Side Chains at the Interface Between a Nanobody and UPF0102 Protein SAMN04488540_11099

The target is UPF0102 protein SAMN04488540_11099 from Gammaproteobacteria, and the binder is a nanobody; residues are numbered sequentially along each chain as shown.

Target sequence: MSREKGQIVEQQVQTWLQQRGLTPVAHNFHCRLGELDLVMQQRNELVFIEVKYRQTPGFGGAIAAVTQTKQRRLRQTAALFLQQRDWNDRPCRFDVVTVVGDRIDWIQNAF
Starting nanobody sequence, the first incumbent: QVQLQESGGGLVQPGGSLRLSCSASGSISSSIALGWYRQALGKQRELVANILDEDIIFYIDSVKGRFTISRDNAKNMVYLQMNSLKPEDTAVYFCNAILPSGRRRPERINYWGQGTQVTVSS

Backbone model:
Amino acid sequence: MSREKGQIVEQQVQTWLQQRGLTPVAHNFHCRLGELDLVMQQRNELVFIEVKYRQTPGFGGAIAAVTQTKQRRLRQTAALFLQQRDWNDRPCRFDVVTVVGDRIDWIQNAF
Amino acid sequence: QVQLQESGGGLVQPGGSLRLSCSASGSISSSIALGWYRQALGKQRELVANILDEDIIFYIDSVKGRFTISRDNAKNMVYLQMNSLKPEDTAVYFCNAILPSGRRRPERINYWGQGTQVTVSS
């Protein structure tokens, strides 16, 4: 997937989540440990969102789960994000948003 | 270079339909995304619909089910079929094309039309 295409899909997901009451905090945060696609806020909770997309919907092949290795990396990256902002005590969660064709599925507390 | 020109706007009653067309002066077959944005008086430009390669299509909630985006790469055209129009759809509608970066050209991966006015009024 091209970098530009992925960024467009992430922006679409951000818009979609804003219509559902979340507010943007950051996007495309990078550090040596990894990257965060979207960081948003729902009420008092920070929401770290991994965006995944596929061309074709289908049972069992829709979207692969986030691997344990990727989950660990995302948690480490989120910890640095929080540390840099002195937000270590804020409640947070990890969500996954999947995009398949014209369908968007939002999996809250995915890991 | 791509130049975009919208057409098909106008005045329509609530519940009516319009079909917007966007003509491109160059090939859009290699585009990453083709889309429609709108800007109501006093508001920021907002995305209405995008179509990416491989049938990824997005609509904002307020138009989903009423608007349909499509493209014809052979004719270098992008369309927005707008049904069941409401007064809150009143805006200037802009066509947008996003092409791949990385060629030796001016950095213009985002191309915009000049817009076409859609007015929904009783």

The structures and binding effects described here are all computed estimates, and only experiments could confirm them.

1. The first mutant carries a single mutation in CDR2, Phe58 to Ile. It is predicted to be very harmful, and the starting design remains the incumbent. In the incumbent, the binder's Phe58 lies against the target's Gln12, Thr15, Trp16 and Ile104. With Ile58 the model no longer finds a dependable placement for the binder. Isoleucine is also greasy, so the loss probably reflects the missing size and flat aromatic face of phenylalanine.

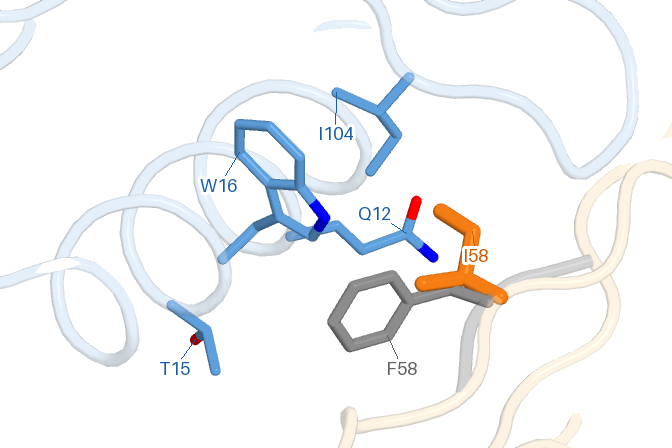
Phe58 to Ile in the binder, with the old side chain in gray, the new one in orange and the target's Gln12, Thr15, Trp16 and Ile104 in blue. The close-ups each come from a single predicted structure, whose polar contacts are dashed; the text counts only contacts that most of the models share.

2. Two CDR2 mutations are made together: Asp53 to Gln and Asp55 to Glu. Predicted affinity falls steeply, and the incumbent is kept. Beforehand, the binder's Asp53 only grazes the target's Lys5, and Asp55 has similarly light contact with Gly101 and Asp102. The mutant's binding arrangement is unresolved. Losing a negative charge near Lys5 may contribute, but the pair cannot be separated.

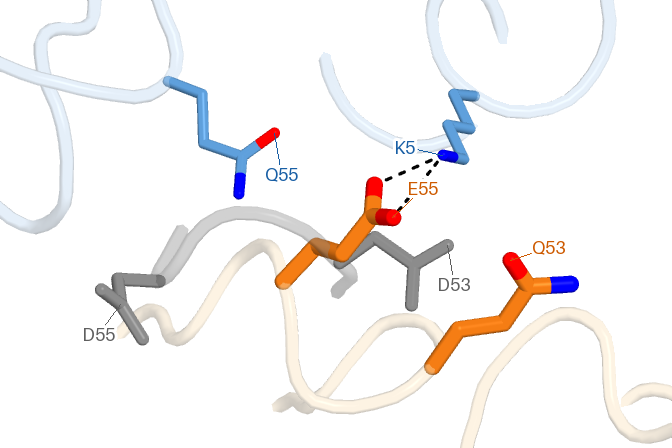
Asp53 to Gln and Asp55 to Glu in the binder, shown with the target's Lys5 and Gln55.

3. Leu52 to Tyr, again in CDR2, is tested alone. The mutant is predicted to bind far worse than the incumbent, which stands. Leu52 of the binder rests on the target's Lys5 and Ile8, a contact suited to a compact, greasy side chain. Tyr52 leaves the model without a reliable interface. The likely problem is tyrosine's greater bulk, together with its polar hydroxyl.

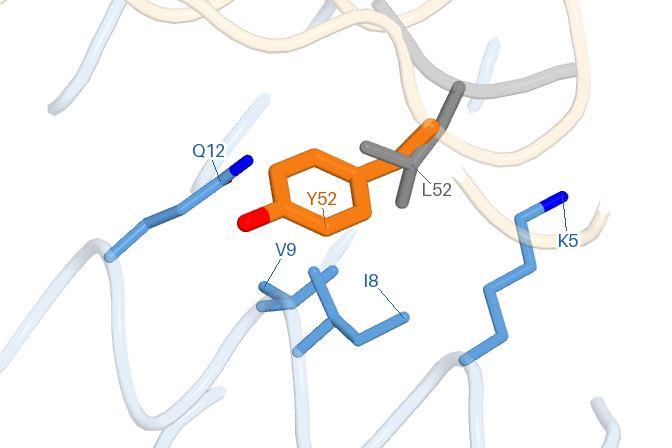
Leu52 to Tyr in the binder, shown with the target's Lys5, Ile8, Val9 and Gln12.

4. This mutant combines Glu54 to Asp in CDR2 with Ile109 to Val in CDR3. The pair is predicted to be helpful, and the mutant becomes the incumbent. Glu54 merely brushes the target's Gln55, whereas Asp54 forms a salt bridge with Lys5 and a hydrogen bond to Tyr53. Elsewhere, the binder's Asn50 gains a hydrogen bond to Gln12, Ala33 meets Ile8 and Ile56 reaches Gly101, while Leu52 loses its contact with Ile8. Position 109 has no steady target contact before or after. The new charge pairing at Asp54 is a plausible source of the gain, though the two mutations are not tested apart.

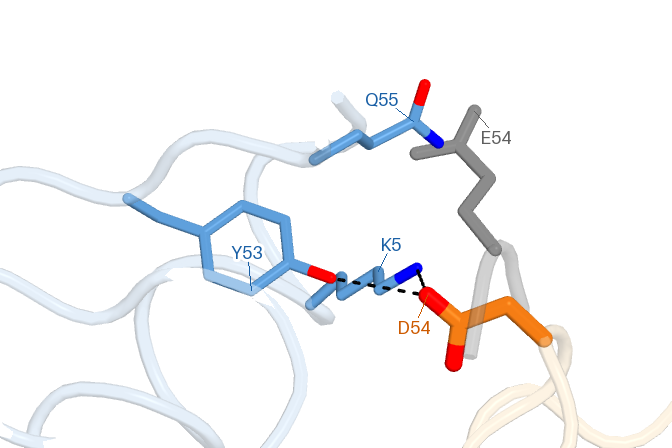
Glu54 to Asp in the binder, shown with the target's Lys5, Tyr53 and Gln55.

5. Ile56 to Asn and Phe58 to Leu are introduced together in CDR2. Predicted affinity drops severely, leaving the incumbent in place. The binder's Ile56 had been touching the target's Gly101 and Asp102, while Phe58 covered Gln12, Trp16 and Ile104. Neither replacement has a trustworthy position in the mutant. Leucine keeps the greasy character at 58 but not the aromatic ring, which may matter beside Trp16; the share due to Asn56 is unknown.

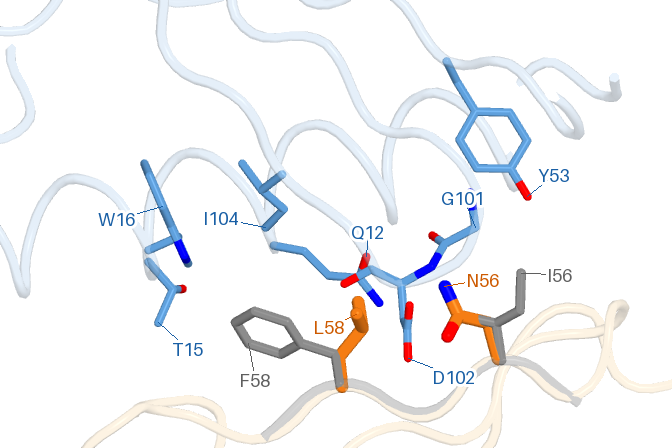
Ile56 to Asn and Phe58 to Leu in the binder, shown with the target's Gln12, Thr15, Trp16, Tyr53, Gly101, Asp102 and Ile104.

6. Asp54 to Pro is paired with Phe58 to Leu. The combination is predicted to be very harmful, so the incumbent does not change. Asp54 supplies the salt bridge to the target's Lys5 and the hydrogen bond to Tyr53, and Phe58 again covers Gln12, Trp16 and Ile104. The mutant has no well-defined placement on the target. Proline has no charge with which to answer Lys5, a probable handicap, but Leu58 could be equally responsible.

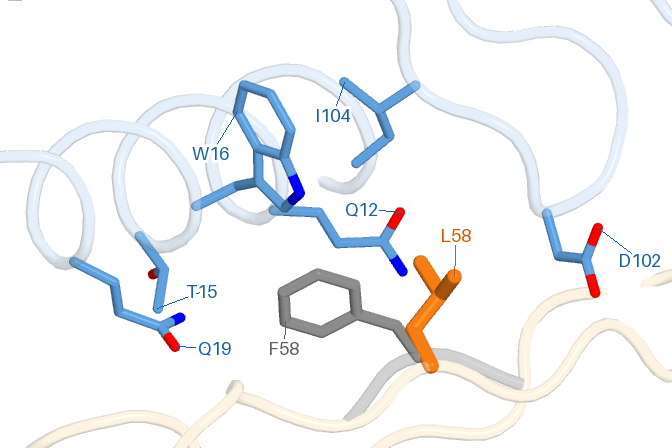
Phe58 to Leu in the binder, shown with the target's Gln12, Thr15, Trp16, Gln19, Asp102 and Ile104.

7. In CDR1, Ile32 to Tyr and Ala33 to Met enlarge two neighboring side chains. The mutant is predicted to bind far worse, and the incumbent is retained. Ile32 of the binder sits against the target's Glu4, Lys5 and Ile8, and the small Ala33 also touches Ile8. Once both are enlarged, the predicted interface becomes uncertain. Crowding around Ile8 is a reasonable inference, although the result does not say which residue causes it.

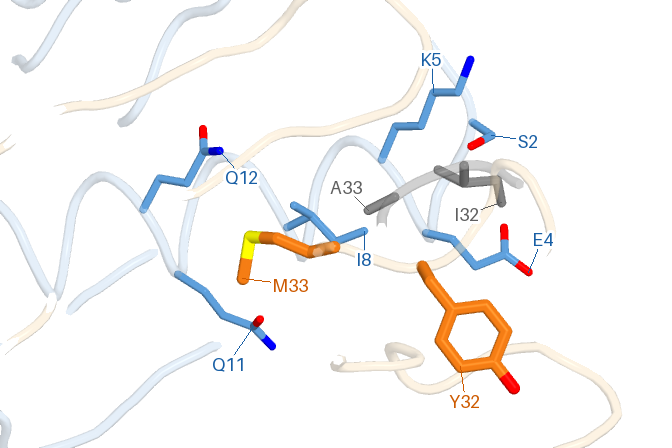
Ile32 to Tyr and Ala33 to Met in the binder, shown with the target's Ser2, Glu4, Lys5, Ile8, Gln11 and Gln12.

8. Asp53 to Tyr and Asp54 to Gln remove two adjacent acids from CDR2. Predicted affinity falls by a wide margin; the incumbent holds. In the incumbent both aspartates make salt bridges with the target's Lys5, and Asp54 also hydrogen-bonds to Tyr53. Neither new side chain settles into a credible contact. Both replacements are uncharged, so lost attraction to Lys5 is the simplest explanation, with the two contributions still entangled.

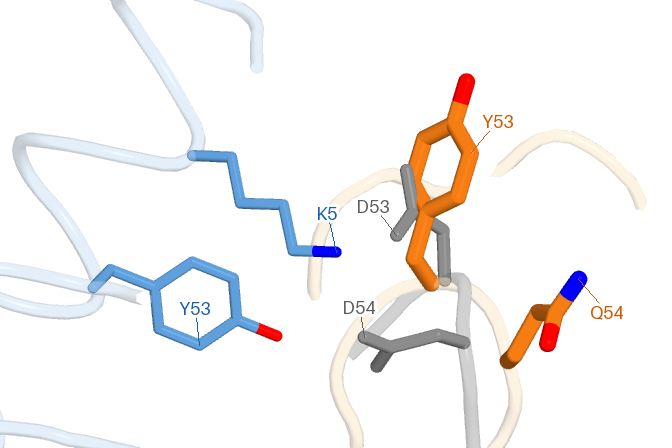
Asp53 to Tyr and Asp54 to Gln in the binder, shown with the target's Lys5 and Tyr53.

9. Pro106 to Gly is a lone mutation in CDR3. It is predicted to be helpful, and this mutant takes over as the incumbent. The binder's Pro106 has no steady contact with the target, but the backbone of Gly106 makes a hydrogen bond to Glu4. Ile60, in the framework, also gains contact with the target's Gln19. Replacing rigid proline with flexible glycine probably makes the backbone contact easier to form.

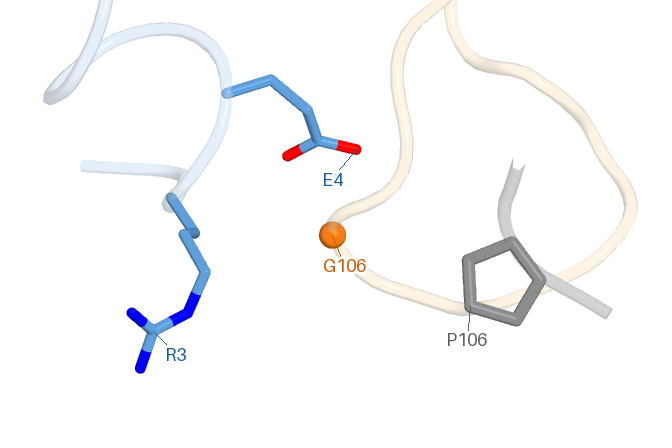
Pro106 to Gly in the binder, shown with the target's Arg3 and Glu4.

10. Asn50 to Ser in CDR2 is combined with Arg108 to Thr in CDR3. The result is a predicted change for the worse, and a large one; the incumbent survives. Asn50 of the binder hydrogen-bonds to the target's Gln12, and Arg108 lies along Glu4. The mutant lacks a dependable pose. Threonine cannot offer arginine's reach or its positive charge near Glu4, which may hurt, but the smaller Ser50 is an alternative cause.

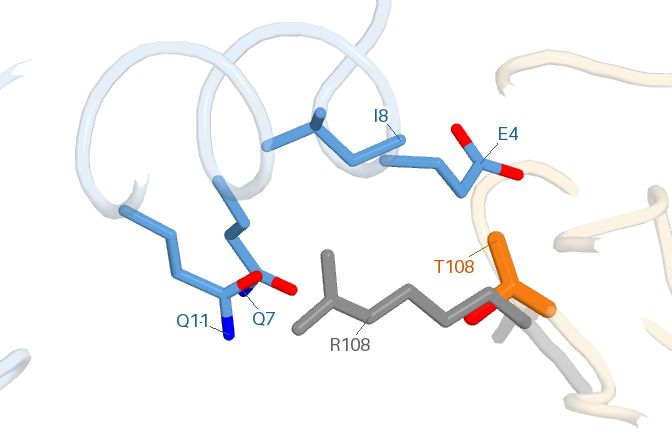
Arg108 to Thr in the binder, shown with the target's Glu4, Gln7, Ile8 and Gln11.

11. Ile28 to Thr in CDR1 accompanies Ile56 to Ser in CDR2. Predicted affinity rises, and the mutant is the new incumbent. Residue 28 has no steady target contact in either form. At 56, the binder's serine keeps the contact with the target's Gly101 but gives up Asp102. In CDR3, Pro100 now touches Glu4 and Arg108 reaches Ile8. The contacts at the mutated positions do not explain the improvement, and neither mutation can claim it alone.

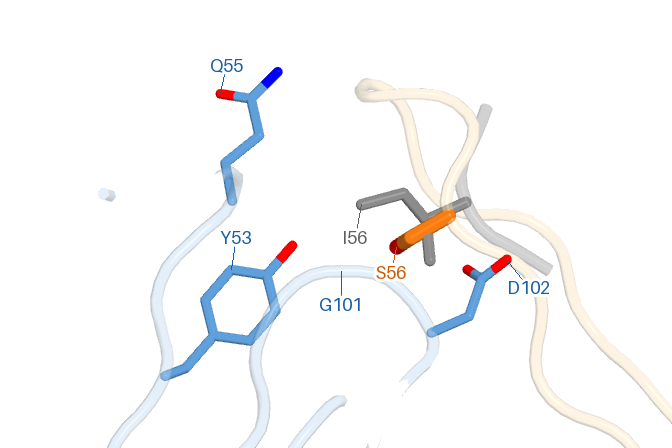
Ile56 to Ser in the binder, shown with the target's Tyr53, Gln55, Gly101 and Asp102.

12. Ser56 to His in CDR2 is joined by Ile98 to Val in CDR3. The mutant is predicted to bind better and replaces the incumbent. Where Ser56 touched only the target's Gly101, His56 hydrogen-bonds to Gln12 and to the backbone of Gly101, and it also lies against Tyr53. Val98 keeps the contact that Ile98 had with Ile8. The binder's Leu52 regains Ile8 and the backbone of Asp54 hydrogen-bonds to Gln55, while Pro100 loses Glu4. Histidine is both polar and aromatic, which plausibly suits this mixed surface, though Val98 may also contribute.

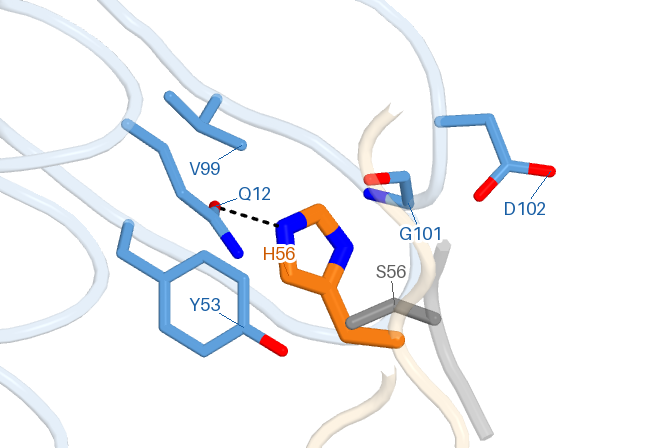
Ser56 to His in the binder, shown with the target's Gln12, Tyr53, Val99, Gly101 and Asp102.

13. Ile57 to Arg and Phe58 to Gln are neighboring CDR2 mutations. Together they are predicted to be very harmful, and the incumbent remains. The binder's Ile57 has only slight contact with the target's Asp102, while Phe58 spans Gln12, Thr15, Trp16 and Ile104. No firm interface is predicted for the mutant. A polar glutamine is probably a poor substitute for an aromatic ring against Trp16 and Ile104; the effect of Arg57 cannot be isolated.

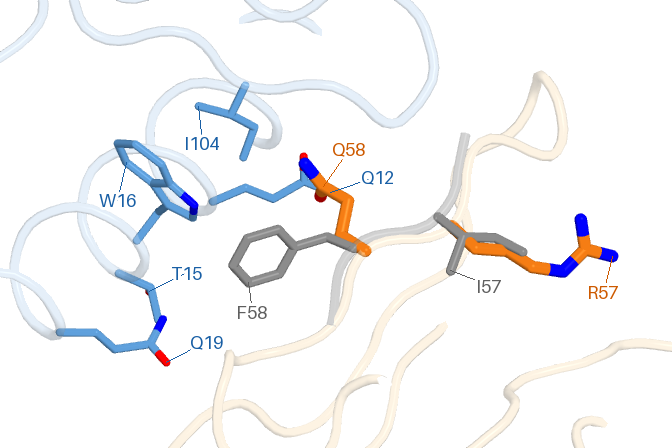
Ile57 to Arg and Phe58 to Gln in the binder, shown with the target's Gln12, Thr15, Trp16, Gln19 and Ile104.

14. Asn50 to Tyr is tried by itself. Predicted affinity falls sharply, so the incumbent goes forward unchanged. The binder's Asn50 makes a hydrogen bond to the target's Gln12. Tyrosine can also hydrogen-bond, yet the model cannot place this mutant with any certainty. Since polarity is not wholly lost, the much larger side chain is the likelier difficulty.

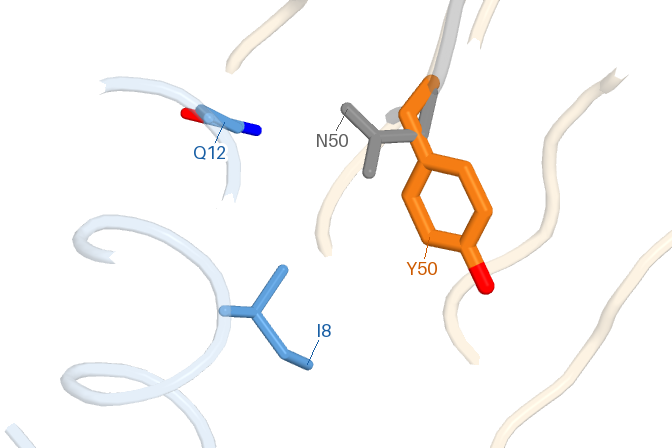
Asn50 to Tyr in the binder, shown with the target's Ile8 and Gln12.

15. Phe58 to Met in CDR2 is coupled with Glu107 to Asn in CDR3. This mutant is predicted to bind far worse than the incumbent, which is kept. Phe58 contacts the target's Gln12, Thr15, Trp16 and Ile104; Glu107 barely meets the target's Glu4. The mutant's pose is unreliable. Methionine is greasy and fairly long but not aromatic, so a missing ring may again be the weakness, with some doubt because Asn107 changes too.

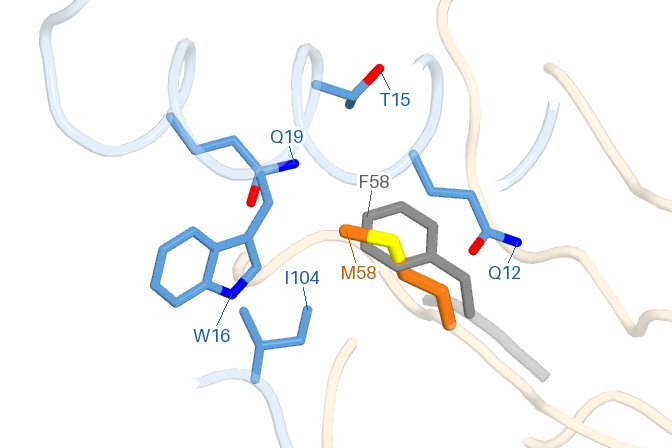
Phe58 to Met in the binder, shown with the target's Gln12, Thr15, Trp16, Gln19 and Ile104.

16. Arg105 to Glu and Gly106 to Tyr alter adjacent CDR3 positions. The pair is predicted to be harmful, though not drastically, and the incumbent stays. The binder's Arg105 lies near the target's Arg3, a like charge, whereas Glu105 has no steady contact. Tyr106 rests on Arg3 and preserves the backbone hydrogen bond to Glu4. On paper these contacts look no poorer, so they do not account for the decline.

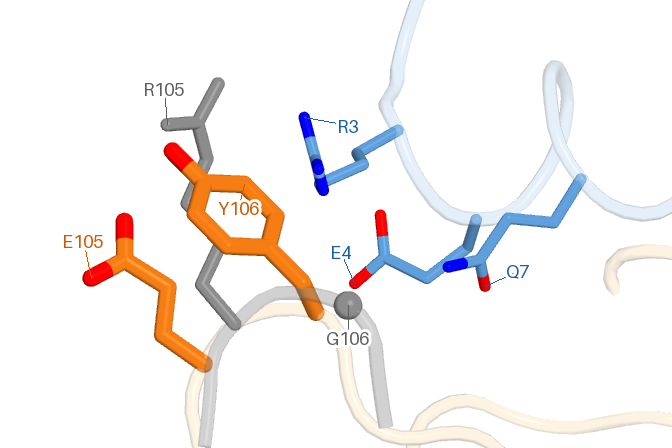
Arg105 to Glu and Gly106 to Tyr in the binder, shown with the target's Arg3, Glu4 and Gln7.

17. Asp53 to Leu and Phe58 to Met are combined in CDR2. Predicted affinity collapses, and the incumbent is not displaced. It has a salt bridge from the binder's Asp53 to the target's Lys5, and Phe58 against Gln12, Thr15, Trp16 and Ile104. Neither contact can be traced with confidence in the mutant. Leucine cannot pair with a positive charge, a likely cost, but Met58 prevents a clean assignment.

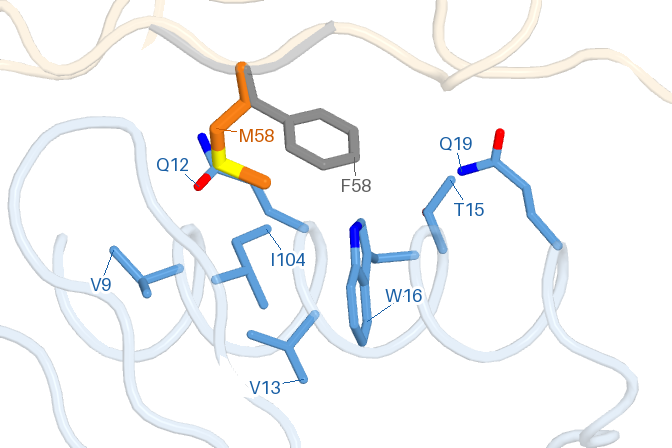
Phe58 to Met in the binder, shown with the target's Val9, Gln12, Val13, Thr15, Trp16, Gln19 and Ile104.

18. Arg105 to Phe is made alongside Gly106 to Pro in CDR3. The mutant is predicted to bind worse, by a plain rather than a large step, and the incumbent endures. The binder's Arg105 leaves its like-charged neighbor, the target's Arg3, but Phe105 finds no steady partner. Pro106 loses the backbone hydrogen bond to Glu4 that Gly106 provided. That loss may explain part of the decline, while the role of Phe105 is unclear.

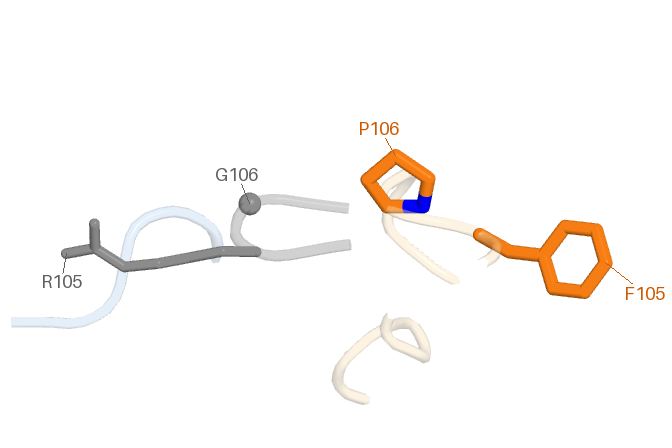
Arg105 to Phe and Gly106 to Pro in the binder, with no target residue close enough to be drawn.

19. Asp54 to Trp and Phe58 to Lys are introduced together in CDR2. They are predicted to be very harmful, and the incumbent is unchanged. Asp54 of the binder has a salt bridge with the target's Lys5, a hydrogen bond to Tyr53 and a backbone hydrogen bond to Gln55; Phe58 covers Gln12, Thr15, Trp16 and Ile104. The mutant has no settled binding mode. An acid and an aromatic ring are lost at once, and either loss could plausibly be damaging.

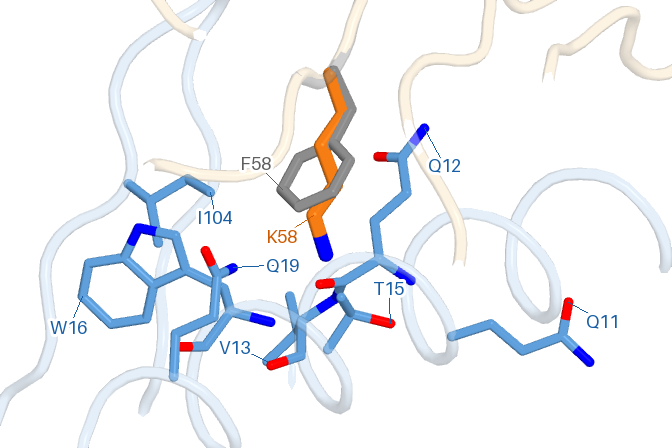
Phe58 to Lys in the binder, shown with the target's Gln11, Gln12, Val13, Thr15, Trp16, Gln19 and Ile104.

The overall best is the mutant from paragraph 12, predicted to bind far better than the starting design. It differs from the start by Ile28 to Thr, Glu54 to Asp, Ile56 to His, Ile98 to Val, Pro106 to Gly and Ile109 to Val.

Final nanobody sequence: QVQLQESGGGLVQPGGSLRLSCSASGSTSSSIALGWYRQALGKQRELVANILDDDHIFYIDSVKGRFTISRDNAKNMVYLQMNSLKPEDTAVYFCNAVLPSGRRRGERVNYWGQGTQVTVSS

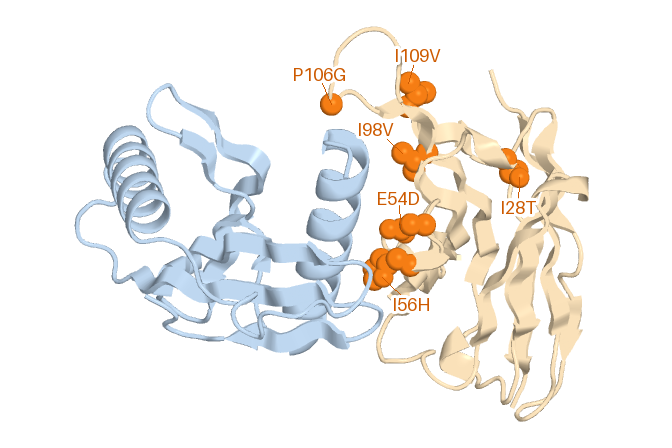
The whole final complex, with the target in pale blue, the binder in pale orange and the side chains that differ from the start as orange spheres.

What the predictions favor is a CDR2-centered interface with support from CDR1 and CDR3. At binder position 58, they favor phenylalanine against the target's Gln12, Thr15, Trp16 and Ile104. Isoleucine alone is predicted to be very harmful there, and mutants containing leucine, methionine, glutamine or lysine fare no better. Other aromatic residues are untested.

Around the target's Lys5, the predictions favor aspartate at binder positions 53 and 54. Every mutant that removes either acid is predicted to bind far worse, though always with a second mutation present. Near Ile8, they favor compact side chains: leucine at 52, isoleucine at 32 and alanine at 33. Tyrosine at 52 is clearly disfavored; the warning against enlarging 32 and 33 rests on one combined mutant. Asparagine at 50 suits Gln12, and tyrosine there is best avoided.

Position 56 appears more adaptable. Serine and then histidine occur in improved mutants, and histidine makes the richer contacts, but each arrives with another mutation. The failure with asparagine cannot be assigned to 56 because Phe58 changes as well.

In CDR3, glycine at 106 is favored over proline by a direct comparison, with a backbone hydrogen bond to Glu4 as the probable benefit. Keeping that bond is not sufficient, as the Tyr106 mutant shows. Arginine at 105 sits near the target's Arg3, yet neither tested replacement helps, each in company with a change at 106. Arginine at 108, beside Glu4, Gln7 and Ile8, is worth keeping, although its only replacement is tested together with Ser50.